Design review of an antibody Fv against POP5

This site on POP5, a ribonuclease P/MRP protein subunit from flowering plants (Mesangiospermae), mixes exposed hydrophobic side chains with amides, hydroxyls and lysines. A binder has to cover the nonpolar surface without stranding the neighbouring polar groups away from water or a partner.

Target sequence: MVFKNRYMVMEVFMNPNREQASGDSIIITQFNISNAIKDSIMVNFGECGLAASLGSFQVKYVNPITNVCIIRASREEHEKVWASITMVRSIGNFPVVFNLLDLSGTYKSNEIVTLVQEIYRLLKPPH

Starting Fv: VH: QVQLVQSGAEVKKPGASVKVSCKAFGYTDHPYIIHWVRQAPGQGLEWVGWIIPSKGSTNYAQKFQGRVTMTRDTSISTAYMELSRLRSDDTAVYYCARNKNGGPYIAIWGQGTMVTVSS VL: DIQMTQSPSSVSASVGDRVTIACRASESISDYLNWYQQRPGKAPQLLIYAASNLQSGVPSRFSGSGSGTDFTLTINSLQPEDFATYYCQQAYNGPFTFGGGTKLEIK

Modelled complex:
């Protein structure tokens, strides 16, 4: 089976050393994840690299409770997109690190719910 | 089955503060997000902000930044929204709402809390 | 902030009619759009999530479509209980703004 797309299941780690005067924290959204990645593609691969990736690039899922997101890119572009994701250093003013949890050739909404539940179980803090 | 029950109606004078509570009842396997949404009489829905009770993380609409504070007490499954320096155009029904079954989409709404601000 | 524009602001229709409500976002929100029904004196209820997915327990006469900036809610074979106000909401970026609402009146 030859899959046209790659789905990168990413975990976003927030750096707790950055302090906010008001106690604010960043909550990830479709928008800020998408923009951070697009900016990184632009920085690392230029306008041509971003243009090549935009046709297949999509943030398919963002869970602000678990900080898990899922990013689609084409088979051809996914390595550039993945590299760009790992080079993201902040979202807004908050330092972040992305970690790849899984890479898949398929995406189904009911499988995403199951996957997020299992990932949450593994990442859930102790009682 | 999951329900959200809010505190009763409030009448306040301009310049005061109000704190609305939202208690979650029922079983859930997963942490959830509480949204706060208000509706002035005869008007549409307006998003105020959200809190993730398990983390304490909050985000507010710019319009309310500096006047709204969202907190929680996880021991009693209760979220709170406090709005300070009230003015007459804050008169509205304030809803709490949450996602269902770990998904990101609002599906469960509280009954609403009427807050009336009058001199 | 992402502005959500609903049209029409009100519509009158008869039982059995097909009604279509439009929602437009000021920028692309992919498919992160929800539809809510609010009956008079009640809290809103979720109808459609992610543009086209029917919430559990919602009658099949409701459907949603669209992506990017242009979305529609369709009610096939309007029933008396569908008298309500309908809101779209984007779930793409905070603040998670609502449309201005569409009041559906039964003739």
């Amino acid at each position: 089976m030859v899959f046209k797309n790659r789905y990168m299941v990413m975990e976003v780690f927030m750096n707790p050393n950055r302090e906010q005067a008001s106690g604010d924290s960043i909550i990830i959204t479709q928008f800020n994840i998408s923009n951070a990645i697009k900016d990184s593609i632009m920085v690392n691969f230029g306008e041509c690299g971003l243009a090549a990736s935009l046709g297949s690039f999509q943030v398919k899922y963002v869970n602000p409770i678990t900080n898990v997101c899922i990013i689609r890119a084409s088979r051809e572009e996914h390595e550039k997109v993945w590299a760009s994701i790992t080079m993201v250093r902040s979202i807004g003013n908050f330092p972040v690190v992305f970690n790849l949890l899984d890479l898949s050739g398929t995406y189904k909404s009911n499988e995403i719910v199951t996957l997020v539940q299992e990932i949450y179980r593994l990442l859930k803090p102790p009682h | 089955q999951v329900q959200l029950v809010q505190s009763g109606a409030e009448v306040k004078k301009p310049g005061a503060s109000v704190k609305v509570s939202c208690k979650a009842f029922g079983y859930t396997d997963h942490p959830y997000i509480i949204h706060w949404v208000r509706q002035a009489p005869g008007q549409g829905l307006e998003w105020v902000g959200w809190i993730i009770p398990s983390k304490g993380s909050t985000n507010y609409a710019q319009k309310f930044q500096g006047r709204v504070t969202m907190t929680r007490d996880t021991s009693i499954s209760t979220a709170y929204m406090e709005l300070s320096r009230l003015r007459s155009d804050d008169t509205a029904v304030y809803y709490c709402a949450r996602n269902k079954n770990g998904g990101p989409y609002i599906a469960i709404w509280g009954q609403g809390t009427m807050v009336t601000v009058s001199s | 902030d992402i502005q959500m524009t609903q049209s029409p602001s009100s519509v009158s229709a008869s039982v059995g009619d097909r009604v279509t409500i439009a929602c437009r976002a000021s920028e692309s929100i992919s498919d992160y759009l929800n539809w809510y029904q609010q009956r008079p004196g009640k809290a809103p209820q979720l109808l459609i999530y992610a543009a086209s997915n029917l919430q559990s327990g919602v009658p099949s006469r409701f459907s949603g479509s669209g992506s990017g900036t242009d979305f529609t809610l369709t009610i096939n074979s309007l029933q008396p209980e569908d008298f309500a106000t309908y809101y779209c909401q984007q779930a793409y970026n905070g603040p998670f703004t609502f449309g201005g609402g569409t009041k559906l009146e039964i003739k």

All structures and outcomes here are computed predictions, untested by experiment. Binder residues carry H: or L: for the heavy or light chain and are numbered sequentially along each; target residues have no prefix. The starting Fv serves as the current lead until a variant improves on it.

Step 1. L:Tyr92→Arg replaces a CDR-L3 residue that lies against Gln30 and Phe31 of a target helix and shares backbone hydrogen bonds with both. With this mutation in place, the binder is predicted to underperform the current lead. Its placement on the target is uncertain, so no new contacts can be read. A flexible, charged side chain is probably a poor substitute for a ring beside Phe31.

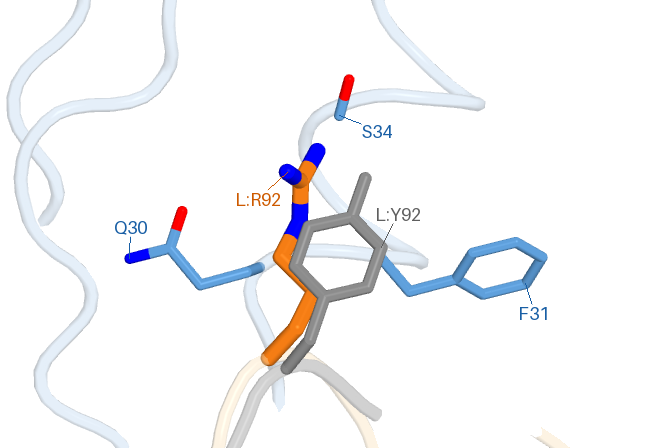
L:Tyr92→Arg overlaid on the earlier pose, with the old side chain gray, the new one orange, and target residues Gln30, Phe31 and Ser34 blue. In every panel, a dashed line is a polar contact in that particular model; only those that persist from model to model count as bonds in the text.

Step 2. H:Gly102→Arg + L:Tyr92→Ile changes a CDR-H3 glycine that grazes Asn63, along with the same tyrosine. If the binder undergoes both mutations, its complex is expected to form less readily. No reliable binding geometry emerges. Isoleucine may cover Phe31 poorly, or arginine may crowd the heavy-chain loop; the two effects cannot be separated.

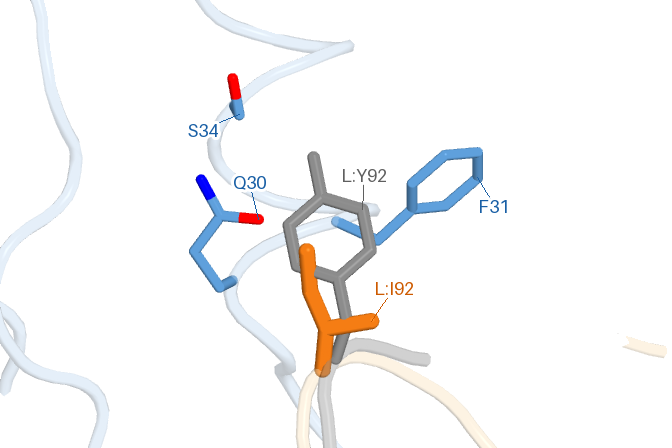
L:Tyr92→Ile beside target residues Gln30, Phe31 and Ser34.

Step 3. H:Ser54→Gly + L:Asn93→Pro alters a CDR-H2 serine with no lasting target contact and a CDR-L3 asparagine that hydrogen-bonds to Thr29 and rests against Phe31. The pair appears to impair predicted binding, and the interface is unresolved. Proline cannot supply that side-chain hydrogen bond and might distort the backbone next to L:Tyr92, although the glycine could also contribute.

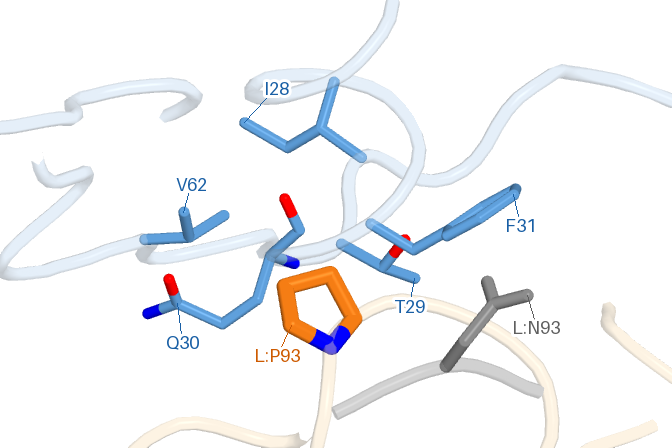
L:Asn93→Pro overlaid on the earlier pose, near target residues Thr29, Gln30 and Phe31.

Step 4. H:Ser54→Gly + L:Tyr92→Trp combines the same serine mutation with a larger ring at the position facing Gln30 and Phe31. With these in place, the modelled binder falls short of the current lead and finds no dependable orientation. The indole may be too bulky, but the glycine is never tested alone and remains a possible cause.

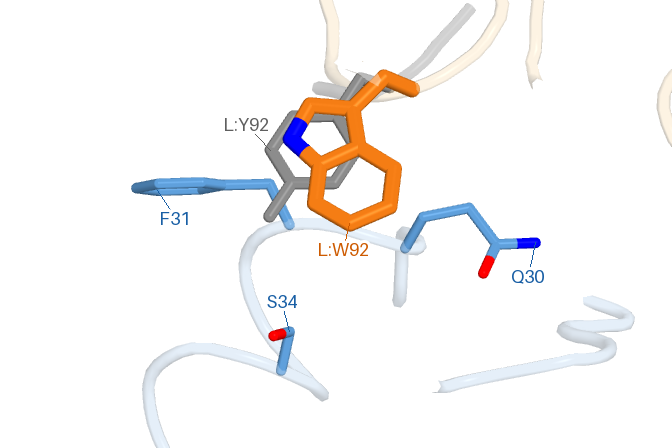
L:Tyr92→Trp beside target residues Gln30, Phe31 and Ser34.

Step 5. H:Tyr32→Met + L:Tyr92→Met removes two rings, one in CDR-H1 that brushes Ile65 and the one against Gln30 and Phe31. The resulting complex is predicted to form less readily. Its contacts are uncertain, but flexible methionines plausibly lose the shape that a ring provides at either position.

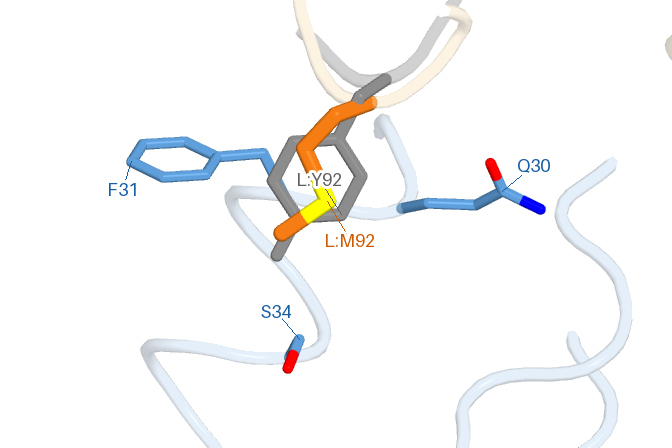
L:Tyr92→Met with target residues Gln30, Phe31 and Ser34.

Step 6. L:Tyr32→Pro + L:Phe96→Met changes two light-chain loops. The CDR-L1 tyrosine leans on Gln30 and Lys60 and hydrogen-bonds to Gln30 and the backbone of Val59 and Lys60, while the CDR-L3 phenylalanine only skims Thr29. The mutations appear to weaken computed binding, leaving no trustworthy arrangement. Proline could cost both ring contact and loop shape, and the methionine may disturb support for CDR-L3.

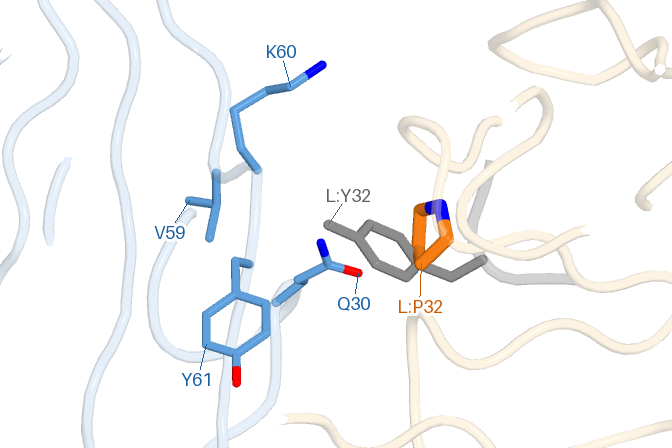
L:Tyr32→Pro near target residues Gln30, Val59, Lys60 and Tyr61.

Step 7. L:Tyr92→His substitutes a smaller, more polar ring for the one covering Gln30 and Phe31. With histidine in place, the binder is predicted to trail the current lead. It cannot be placed reliably, but this single mutation suggests that aromatic character alone is insufficient here.

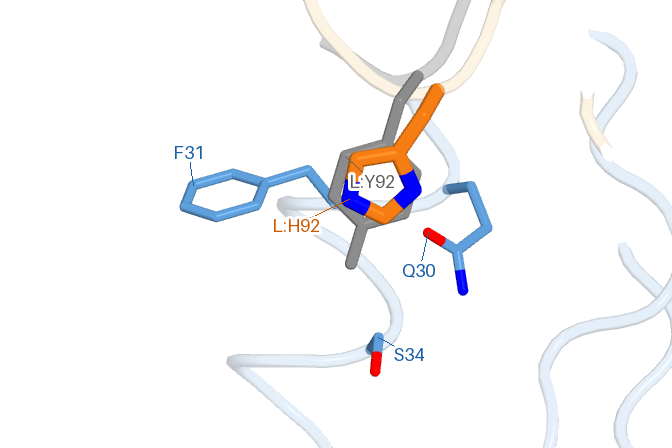
L:Tyr92→His beside target residues Gln30, Phe31 and Ser34.

Step 8. H:Asn59→Ser shortens a CDR-H2 residue in marginal contact with Ile27. After this mutation, the complex is expected to form about as readily as before, and the current lead stays unchanged. Serine lightly brushes Gly23 and Ile27, so one peripheral contact seems to replace another.

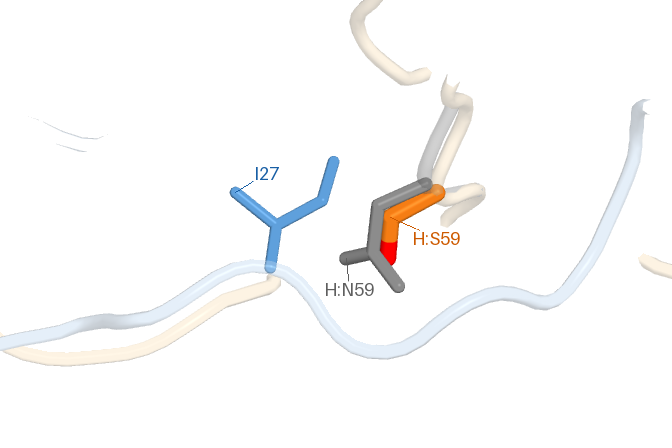
H:Asn59→Ser next to target residue Ile27.

Step 9. L:Tyr92→Asn exchanges the ring against Gln30 and Phe31 for a small amide. This appears to impair modelled binding, and the new contacts cannot be assigned. Asparagine retains the backbone groups needed for the hydrogen bonds, so the tyrosine side chain probably matters through its fit or by holding that backbone in position.

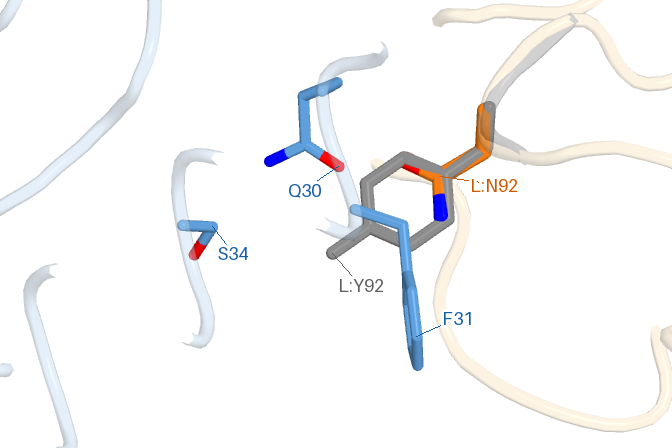
L:Tyr92→Asn with target residues Gln30, Phe31 and Ser34.

Step 10. H:Ile52→Arg + H:Ser54→Ala changes a CDR-H2 isoleucine seated on Pro64 and Ile65, plus the nearby serine that lacks a steady partner. With both in place, the binder is predicted to underperform the current lead, which is still the starting Fv. The geometry is unsettled. Placing a charge against this hydrophobic loop is a likely penalty, though the alanine's share is unknown.

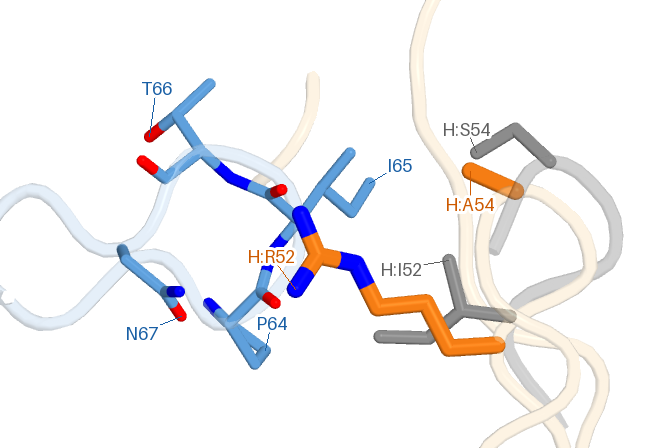
H:Ile52→Arg + H:Ser54→Ala overlaid on the earlier pose, near target residues Pro64, Ile65, Thr66 and Asn67.

Step 11. H:Thr58→Ala + L:Asn93→Asp trims a CDR-H2 residue that grazes Ile27 and puts a charge on the partner of Thr29 and Phe31. The complex is expected to form more readily, and this variant becomes the current lead. Aspartate keeps the Thr29 hydrogen bond and the Phe31 contact, while alanine just reaches Gly23 and Ile27. These nearly unchanged contacts do not explain the gain, and neither mutation can take sole credit.

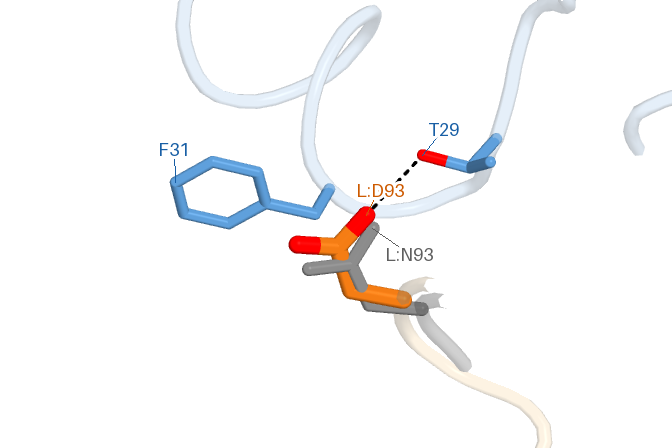
L:Asn93→Asp beside target residues Thr29 and Phe31.

Step 12. L:Ser30→Asp + L:Asp31→Glu changes adjacent CDR-L1 residues: the serine hydrogen-bonds to Gln58, which the aspartate scarcely reaches. The pair appears to improve predicted binding and is carried forward. L:Asp30 now rests against Gln58, while L:Glu31 hydrogen-bonds to it and forms a salt bridge with Lys60. Glutamate's extra methylene plausibly brings its charge within reach of the lysine, although the added acid at L:30 may also help.

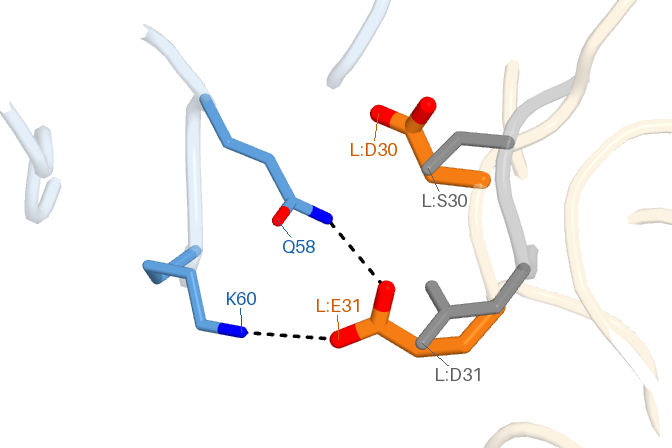
L:Ser30→Asp + L:Asp31→Glu with target residues Gln58 and Lys60.

Step 13. H:Tyr32→Asn + L:Asp93→Asn replaces the ring that brushes Ile65 and restores the original amide at the Thr29 and Phe31 contact. With these mutations, the binder is predicted to fall far below the current lead, with no well-defined interface. The aspartate's charge may matter, but asparagine makes the same contacts in the starting Fv. H:Tyr32 might also support the heavy-chain loops despite its slight target contact.

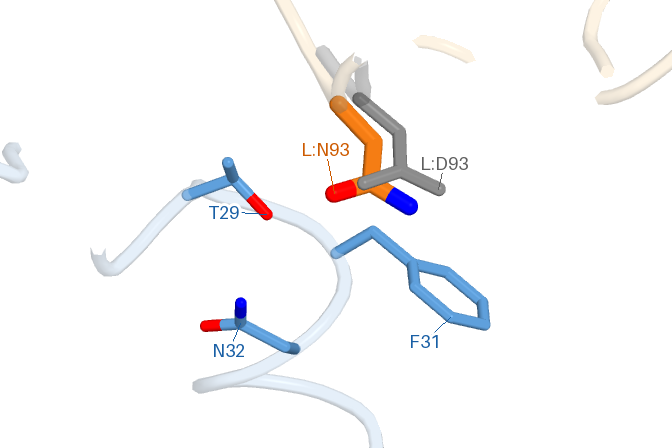
L:Asp93→Asn overlaid on the earlier pose, near target residues Thr29, Phe31 and Asn32.

Step 14. L:Tyr32→Phe removes the hydroxyl from a residue that, in the current lead, lies against Gln30 and hydrogen-bonds to the backbone of Val59 and Lys60. The complex is predicted to form more readily, and the mutation joins the current lead. Phenylalanine loses those hydrogen bonds but sits against both Gln30 and Lys60. The hydroxyl may not have repaid the cost of leaving water, and the bare ring may fit better along the lysine's hydrocarbon stem.

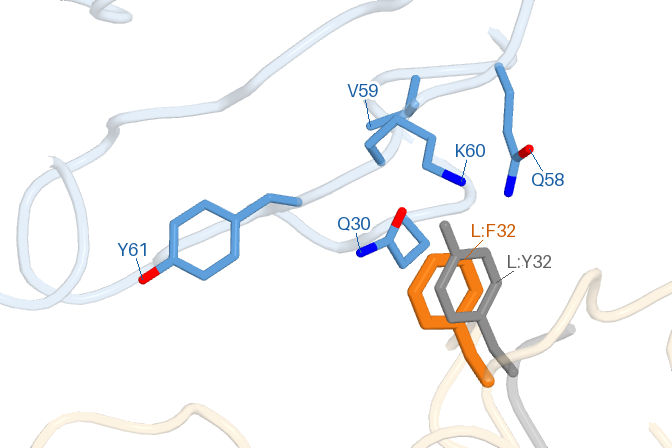
L:Tyr32→Phe among target residues Gln30, Gln58, Val59, Lys60 and Tyr61.

Step 15. H:His30→Leu + H:Lys55→Leu replaces a CDR-H1 histidine that skims Lys124 and a CDR-H2 lysine that lies along Ile65 and hydrogen-bonds to the backbone of Pro64 and Ile65. Together they appear to impair computed binding severely, and neither is kept. The bound position is uncertain. Leucine's side chain cannot donate hydrogen bonds to backbone carbonyls, which is a likely cause, though losing the histidine may contribute.

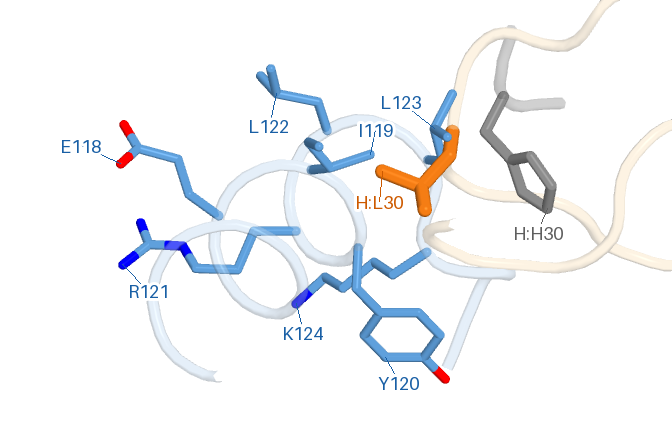
H:His30→Leu overlaid on the earlier pose, beside target residues Glu118 through Lys124.

The best design is the one from step 14, carrying H:Thr58→Ala + L:Ser30→Asp + L:Asp31→Glu + L:Tyr32→Phe + L:Asn93→Asp. It is predicted to do far better than the starting Fv, and its interface is modelled with confidence.

Final Fv: VH: QVQLVQSGAEVKKPGASVKVSCKAFGYTDHPYIIHWVRQAPGQGLEWVGWIIPSKGSANYAQKFQGRVTMTRDTSISTAYMELSRLRSDDTAVYYCARNKNGGPYIAIWGQGTMVTVSS VL: DIQMTQSPSSVSASVGDRVTIACRASESIDEFLNWYQQRPGKAPQLLIYAASNLQSGVPSRFSGSGSGTDFTLTINSLQPEDFATYYCQQAYDGPFTFGGGTKLEIK

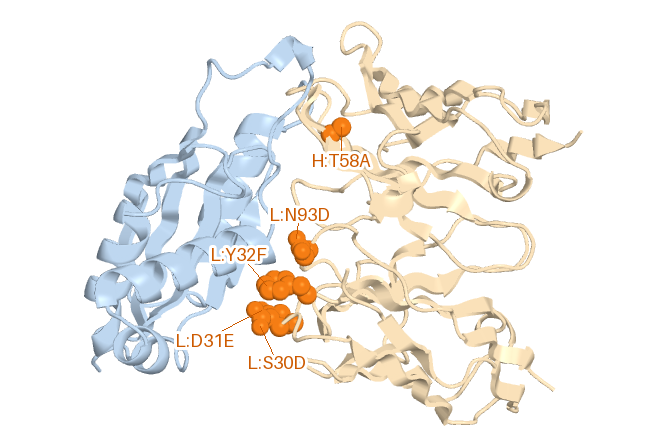
The whole final complex, with the target pale blue, the binder pale orange, and side chains that differ from the start shown as orange spheres.

On the heavy chain, the predictions favor nonpolar cover for Ile27, Pro64 and Ile65, supplied by H:Pro31, H:Ile33, H:Trp50 and H:Ile52. Hydrogen bonds border this patch, from H:Lys55 to the target backbone and from H:Ser57 to Ser25. Of these positions, only H:52 and H:55 are varied, each alongside another mutation, so this advice rests mainly on the modelled contacts. H:59 accepts either asparagine or serine.

On the light chain, they favor tyrosine at L:92 against Gln30 and Phe31, and phenylalanine at L:32 against Gln30 and Lys60. They also favor aspartate at L:30 with glutamate at L:31, facing Gln58 and Lys60, and aspartate at L:93 beside Thr29, together with alanine at H:58.

The clearest thing to avoid is replacing L:Tyr92. The paired mutations argue more tentatively against proline at L:32 or L:93, a positive charge at H:52, loss of the H:Tyr32 ring, and a purely hydrophobic side chain at H:55.